# A nanobody against an Icc-related phosphoesterase

The target is an Icc-related predicted phosphoesterase from Rhizobiaceae. The site on it consists mostly of loops, with some helical residues, and mixes hydrophobic and charged side chains.

Target sequence: MKLWIFSDLHLEFDPTPLPIPEADVAICAGDISTDGILPSIDWLSHIGKRMPVVFVAGNHEFYYSSVQEDLESARRQLGERPWQNVYFQENSAVAIQGVRFLGTTLWTDYRLLGSPQPSMAHAEDTMTDFKRIKYRKFPYKRFRPIDAFRMHRDAIAYLKTTKNSDWDKTVVVSHHAPSMKSIPAVYRNDPATPHFASDLEALIHELRPELWVHGHIHARADYMIGGTRVVCNPRGYPQENGVSHFDPGLVIDV

Starting nanobody (VHH, 121 residues): EVQLVESGGGLVQPGGSLTLSCAASGFTVSSYAMAWYRQAPGKKRELVAGIYYGDPKLYMDSVKGRFTISRDNAKNSVYLQMNSLRAEDTAVYYCARIDGYPFFDDYDIHWGQGTLVTVSS

The predicted pose of the binder on its target:
């Protein structure tokens, strides 16, 4: 099966569309646009006319919007035309041509550099997510690092339920990164880093998916954890051109 | 008042060298991620080199091994040493202070005025 992989198009900054390569399934690891999940699904539906699309929300999907209402809206409207061929996933799976695709935004447990409390405090003070995302609009609730931590815990619990499957091939799609190996060297010791990645290498050795695709970090990644390939192919922001190493036609066999 | 003043641009032959300088005022260069960007006519402005907290450095692929970014905290200045210059290095070069986390999060950039580098025989 041929997988076309991309993430982090950030249409709010660069509306240029991608040329659509020949592939069996498109994998979109989030951050297509802002102001909700549905606008990103709507945009992805033009790709859905050519091939099935597996999509997870990134943090930017929730910017100027809310986690709970956006997830509720997406679940309510999933499968409607023209969106029938766009498979939005959050702690859920879709089967396409004998391959199981697991999807979750994932978030983080803030433990990548040790104790989570200092990293949560740093993230709340400095990260754009906690300034632009609401957890819920009605009644109003702020989005806080503890909410991201809890969503990560739920994501891990979900992924563990998939371990003893009859599926021959499994692909995991997340937005947040599953390993420090995805982190650019300039940030390996930065206090912000636990907001962007978690250490899931033990879980990956248990689940043994063929492929793990993620986004969020605007640096190309392609590495192995045991028998699992981990790939990130982000477009990133316009000013990151020449450094992110985005390949608009990246197609991988599984 | 944040100010960045670039100097050292000019005309150079292919294979030549130039040193760009960026004098900063209104802040301390060691407290920020600092970078050089460039913009050729009709092209998007692109990151050339960055120097981050604790002095790790990042370079775009086409300049690796040819360009070196550095800073001098005593002079509150950032430098770009450019060696083995090629015609495609012709651009306006901008010093930049970065407020935030490029590659991770949204960020703001304070730009200098730019200095022109022309690589031509």

All structures and binding outcomes here come from computation, not measurement. Numbering is sequential along each chain, with no antibody scheme, and residues belong to the binder unless labelled as the target's.

In the starting design, CDR3 makes most of the contacts, CDR2 rests against target V186 and Y187, and the framework reaches target D14, Q239, V243 and H245. Each variant is built on the running best and compared with it.

## The middle of CDR3

The first variant combines F103->L and F104->L, and is predicted to bind better. Like the phenylalanine before it, L103 lies against target H218 and E240 and hydrogen-bonds to them through its backbone, but it trades contact with target V243 for target P184. L104 gives up target I183 and P184 while staying against target Y187, F196 and I217, and D105 now also meets target F196.

Leucine is hydrophobic but smaller than phenylalanine, so it may fit more easily here, though neither edit can be credited alone. Both are carried forward.

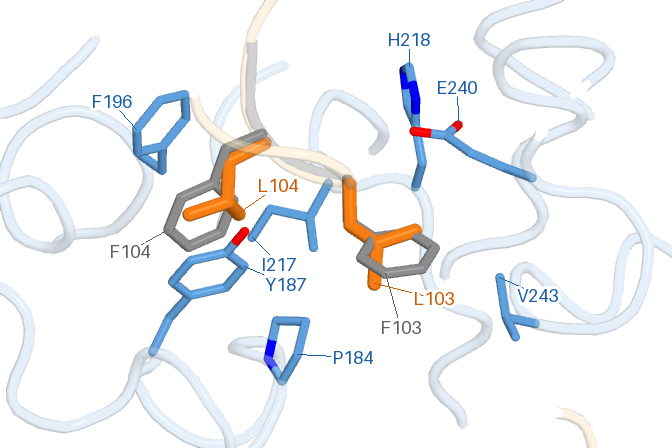
F103->L and F104->L among target Y187, F196, I217, H218 and E240, with old side chains gray, new ones orange and target residues blue. Each close-up shows one of several predicted models, with close polar atoms joined by dashes; the description keeps to bonds found in a majority of the models.

With P56->N, L103->F and L104->F, predicted affinity falls. N56 keeps proline's contact with target V186 and adds a hydrogen bond to that residue's backbone. The phenylalanines again reach target V243 and I183, and Y53 meets target D190 and P191.

Elsewhere, Y37 leaves target Q239, Y107 stops packing against target E240, and K44 loses its salt bridge to target D14. The larger rings may shift how the nanobody sits, although the edit at 56 could contribute. The leucines stay.

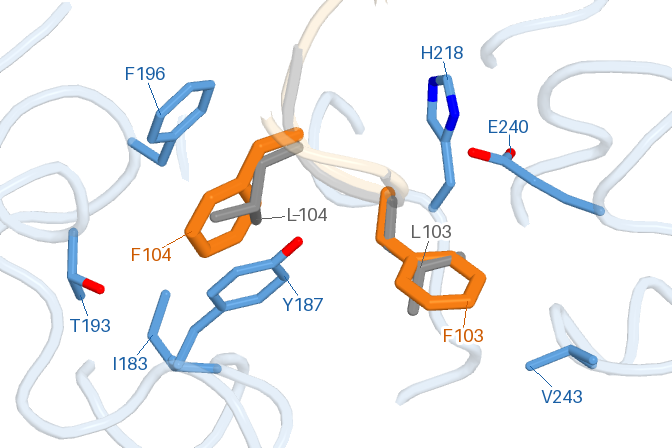
L103->F and L104->F, with target I183, Y187, F196, H218, E240 and V243.

## CDR3 and the edge of CDR2

Combining L103->D, Y107->F and I109->M brings a large predicted loss. No reliable binding pose emerges, so only the old contacts offer clues. Aspartate would put a negative charge where L103 lies against target E240, itself acidic. Y107 rests on target Y237 and E240, and removing its hydroxyl may cost its hydrogen bond to the latter. I109 only grazes target Q239. The running best is unchanged.

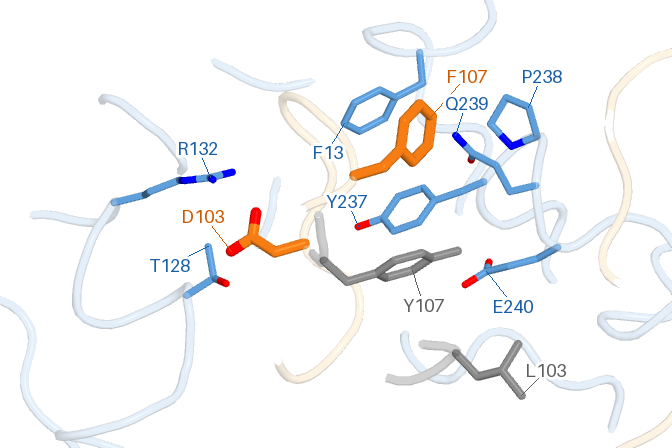
L103->D and Y107->F laid onto the earlier design's pose, with target R132, Y237, Q239 and E240.

The variant carrying K57->A, Y101->F and L103->W is predicted to bind far worse, and cannot be placed on the target with confidence. In the running best, K57 hardly reaches target V186, while Y101 sits among target M127, Y187, D190 and A192 and hydrogen-bonds to the aspartate. Phenylalanine lacks tyrosine's hydroxyl, and tryptophan may be too bulky beside target H218 and E240. These effects cannot be separated, and all three edits are dropped.

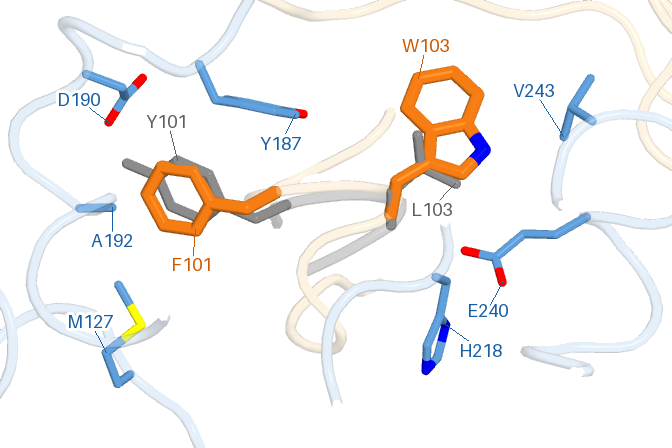
L103->W and Y101->F, with target M127, Y187, D190, H218 and E240.

For L58->I with D108->E, the predicted effect is negative. L58 brushes target V186, whereas I58 has no lasting contact. E108, longer than the aspartate it replaces, gains a salt bridge to target R132, which already pairs with D106 in the running best. The contacts do not explain the loss, but they show that an added salt bridge is no guarantee of a predicted gain. Neither edit is kept.

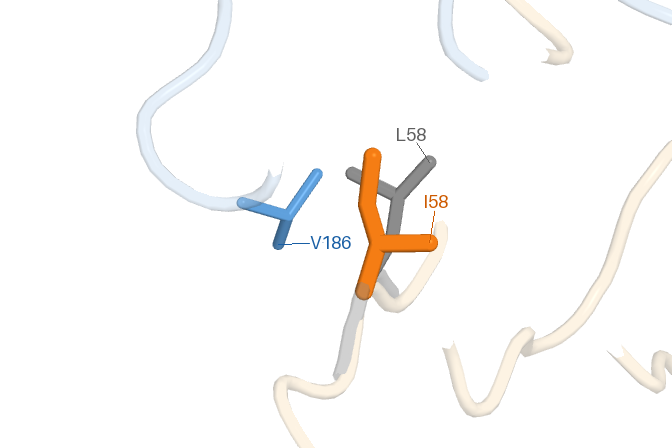
L58->I beside target V186.

Together, L103->D, D106->W and Y107->W are expected to reduce affinity sharply, and the modelled complex has no dependable arrangement. Before the edits, D106 forms a salt bridge with target R132, hydrogen-bonds to target H60 and Y237, and rests on target T128. A large, neutral tryptophan is unlikely to reproduce that network. W107 may also forfeit tyrosine's hydrogen bond to target E240, which D103 could repel. The variant is set aside.

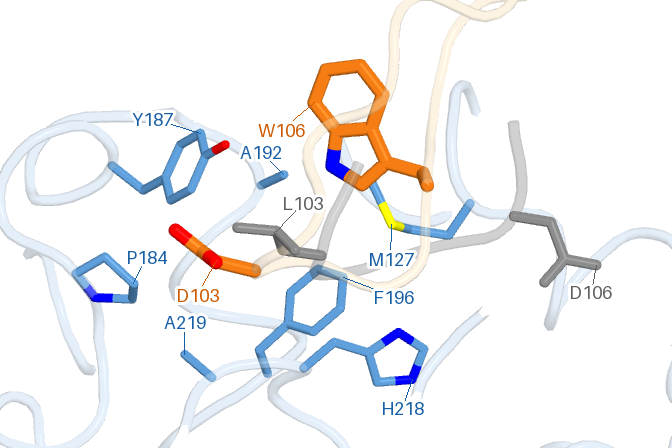
L103->D and D106->W, with target M127, P184, Y187, F196 and H218.

Pairing K57->G with L103->I makes predicted affinity fall steeply, leaving the pose uncertain. Isoleucine matches leucine in size but branches nearer the backbone, which might disturb the main-chain hydrogen bonds to target H218 and E240. Glycine removes only a marginal contact with target V186, but could loosen CDR2. Either edit may be responsible, and the running best stands.

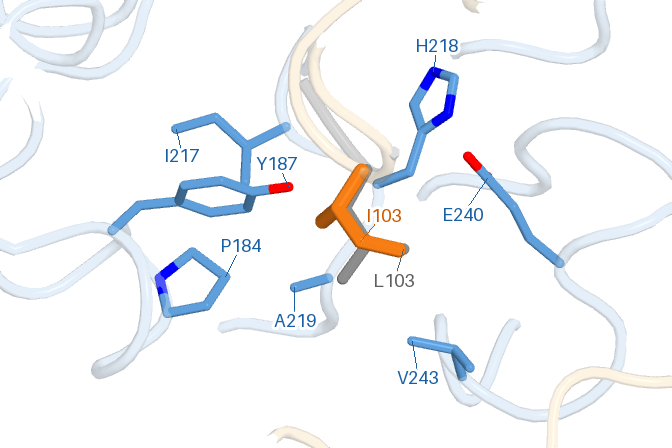
L103->I among target P184, I217, H218, E240 and V243.

## Around target V186 and Y187

Y52->T with Y101->N gives a predicted loss. Y52 lies against target V186 and Y187, which the shorter threonine scarcely reaches. N101 keeps target Y187 but loses tyrosine's contacts with target M127, D190 and A192, including the hydrogen bond. D61 gains a backbone hydrogen bond to target G242. Removing both rings may leave this patch too thinly covered in this particular design, and the pair is not adopted.

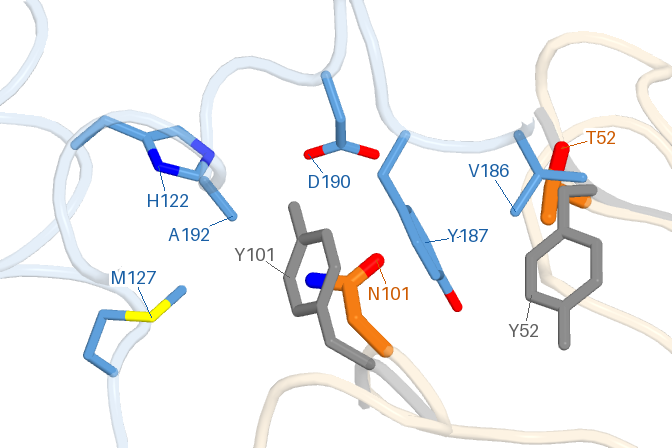
Y101->N and Y52->T, with target M127, V186, Y187, D190 and A192.

After Y52->L and K57->F, predicted affinity is about the same. Leucine covers target V186 and Y187 as tyrosine does, suggesting that position 52 does not need an aromatic ring. F57 loses lysine's faint contact with target V186 and finds no steady partner. The running best is retained.

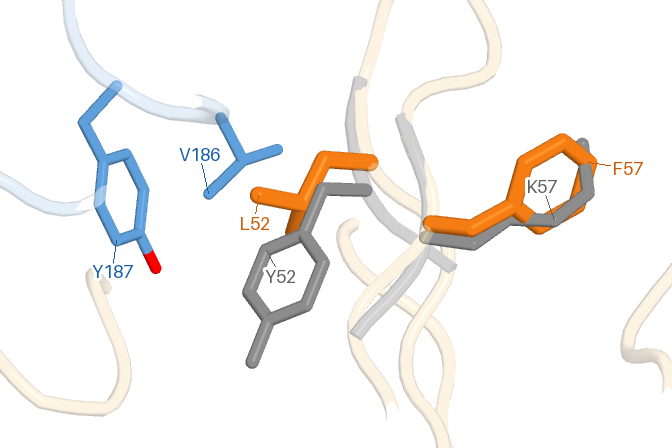
Y52->L and K57->F beside target V186 and Y187.

The combination of Y52->T, G54->N and P102->I is expected to enhance affinity. T52 again only skims target V186 and Y187, while N54 comes just within reach of target D190, where glycine has no steady contact. I102 preserves proline's backbone hydrogen bond to target Y187, and I109 settles against target Q239.

Replacing a rigid proline may let CDR3 adjust, but no variant isolates that edit. Threonine at 52 is evidently tolerated in this setting. All three edits join the running best.

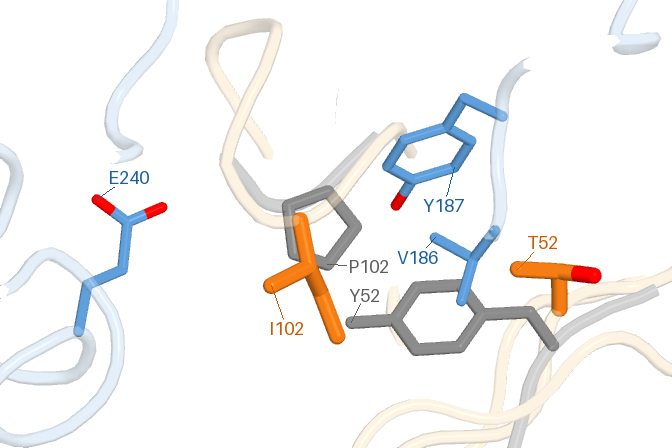
P102->I and Y52->T, with target V186, Y187 and E240.

With D55->G and K57->T, predicted affinity rises. Position 55 has no steady target contact before or after, and threonine at 57 grazes target V186 much as lysine does. The contacts do not account for the gain, though a change in the shape or flexibility of CDR2 is possible. Both edits are carried forward.

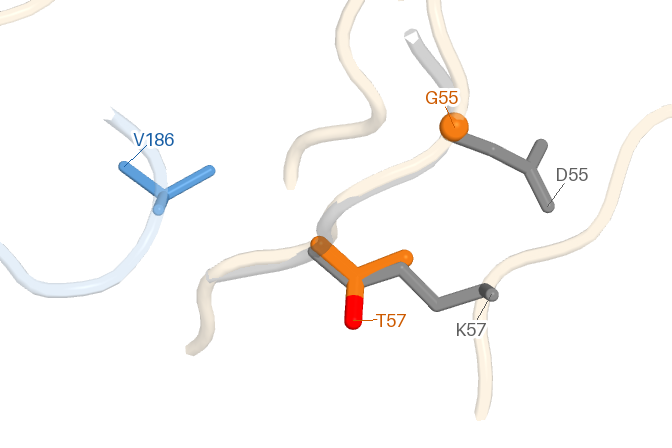
K57->T and D55->G near target V186.

P56->G together with Y101->N leaves predicted affinity essentially unchanged. Glycine retains little of proline's contact with target V186, and N101 keeps only target Y187 from tyrosine's partners. Meanwhile, T52 closes onto target V186 and L103 onto target V243. D105 loses its hydrogen bonds to target T128 but also escapes the like charge of target D129. These changes may offset one another, and the running best stays.

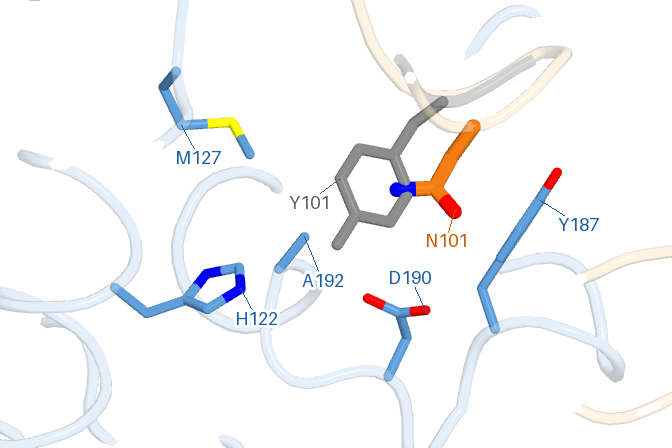
Y101->N, with target H122, M127, Y187, D190 and A192.

A variant with A33->G, P56->G and Y101->N is also predicted to bind about as well as the running best. Position 33, in CDR1, has no stable target contact as either residue. The shifts of the previous variant recur, and D106 adds a hydrogen bond to target Y63. Tyrosine at 101 thus appears replaceable in this background, but the edits are not kept.

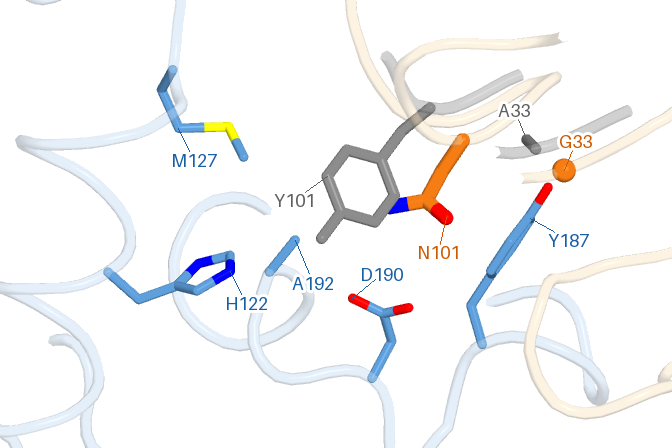
Y101->N and A33->G, with target M127, Y187, D190 and A192.

## CDR3 at target F196 and T128

For L104->I with D105->Y, the predicted effect is strongly negative, and no trustworthy pose results. Isoleucine's branching may fit poorly where L104 meets target Y187, F196 and I217. Tyrosine removes the negative charge near target D129, but adds bulk and probably disrupts aspartate's hydrogen bonds to target T128. The previous two variants lose those bonds with little net effect, so poor fit at either position seems the likelier cause. Neither edit is carried forward.

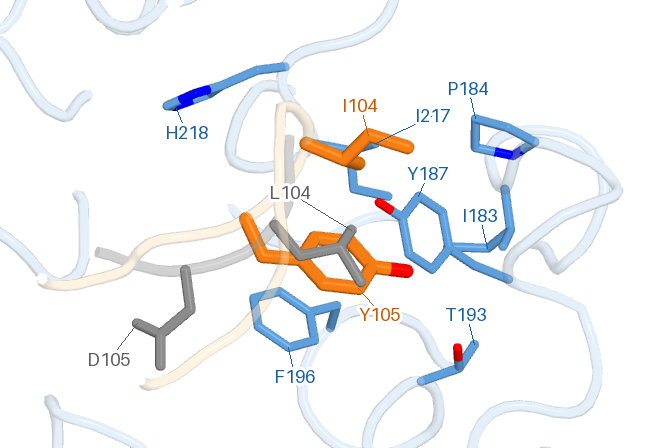
D105->Y and L104->I, with target I183, P184, Y187, F196 and I217.

## The whole interface

The overall best design carries Y52->T, G54->N, D55->G, K57->T, P102->I, F103->L and F104->L. It is predicted to bind far better than the start, with a confidently modelled interface.

Final sequence: EVQLVESGGGLVQPGGSLTLSCAASGFTVSSYAMAWYRQAPGKKRELVAGITYNGPTLYMDSVKGRFTISRDNAKNSVYLQMNSLRAEDTAVYYCARIDGYILLDDYDIHWGQGTLVTVSS

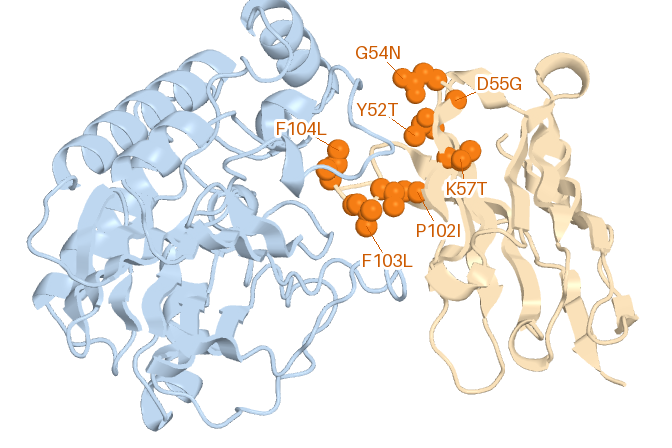
The final complex, with the target pale blue, the binder pale orange and side chains that differ from the start as orange spheres.

The predictions favor an interface carried by CDR3, with leucines at 103 and 104. L103 lies against target H218 and E240 and bonds to them through its backbone, while L104 meets target Y187, F196 and I217. The favored designs also keep D105 by target T128, D106 paired with target R132, and Y107 against target Y237 and E240, although none of these is tested alone. Framework residues Y37, L47 and D61 add support at target Q239, V243 and H245.

There is more latitude at 52 and 101, where the rings can go in some combinations. The predictions favor T52, N54 and I102 as one group, and G55 with T57 as another. They disfavor combinations that place an acidic, aromatic or beta-branched residue at 103, phenylalanine or isoleucine at 104, or a bulky ring in place of the aspartate at 105 or 106.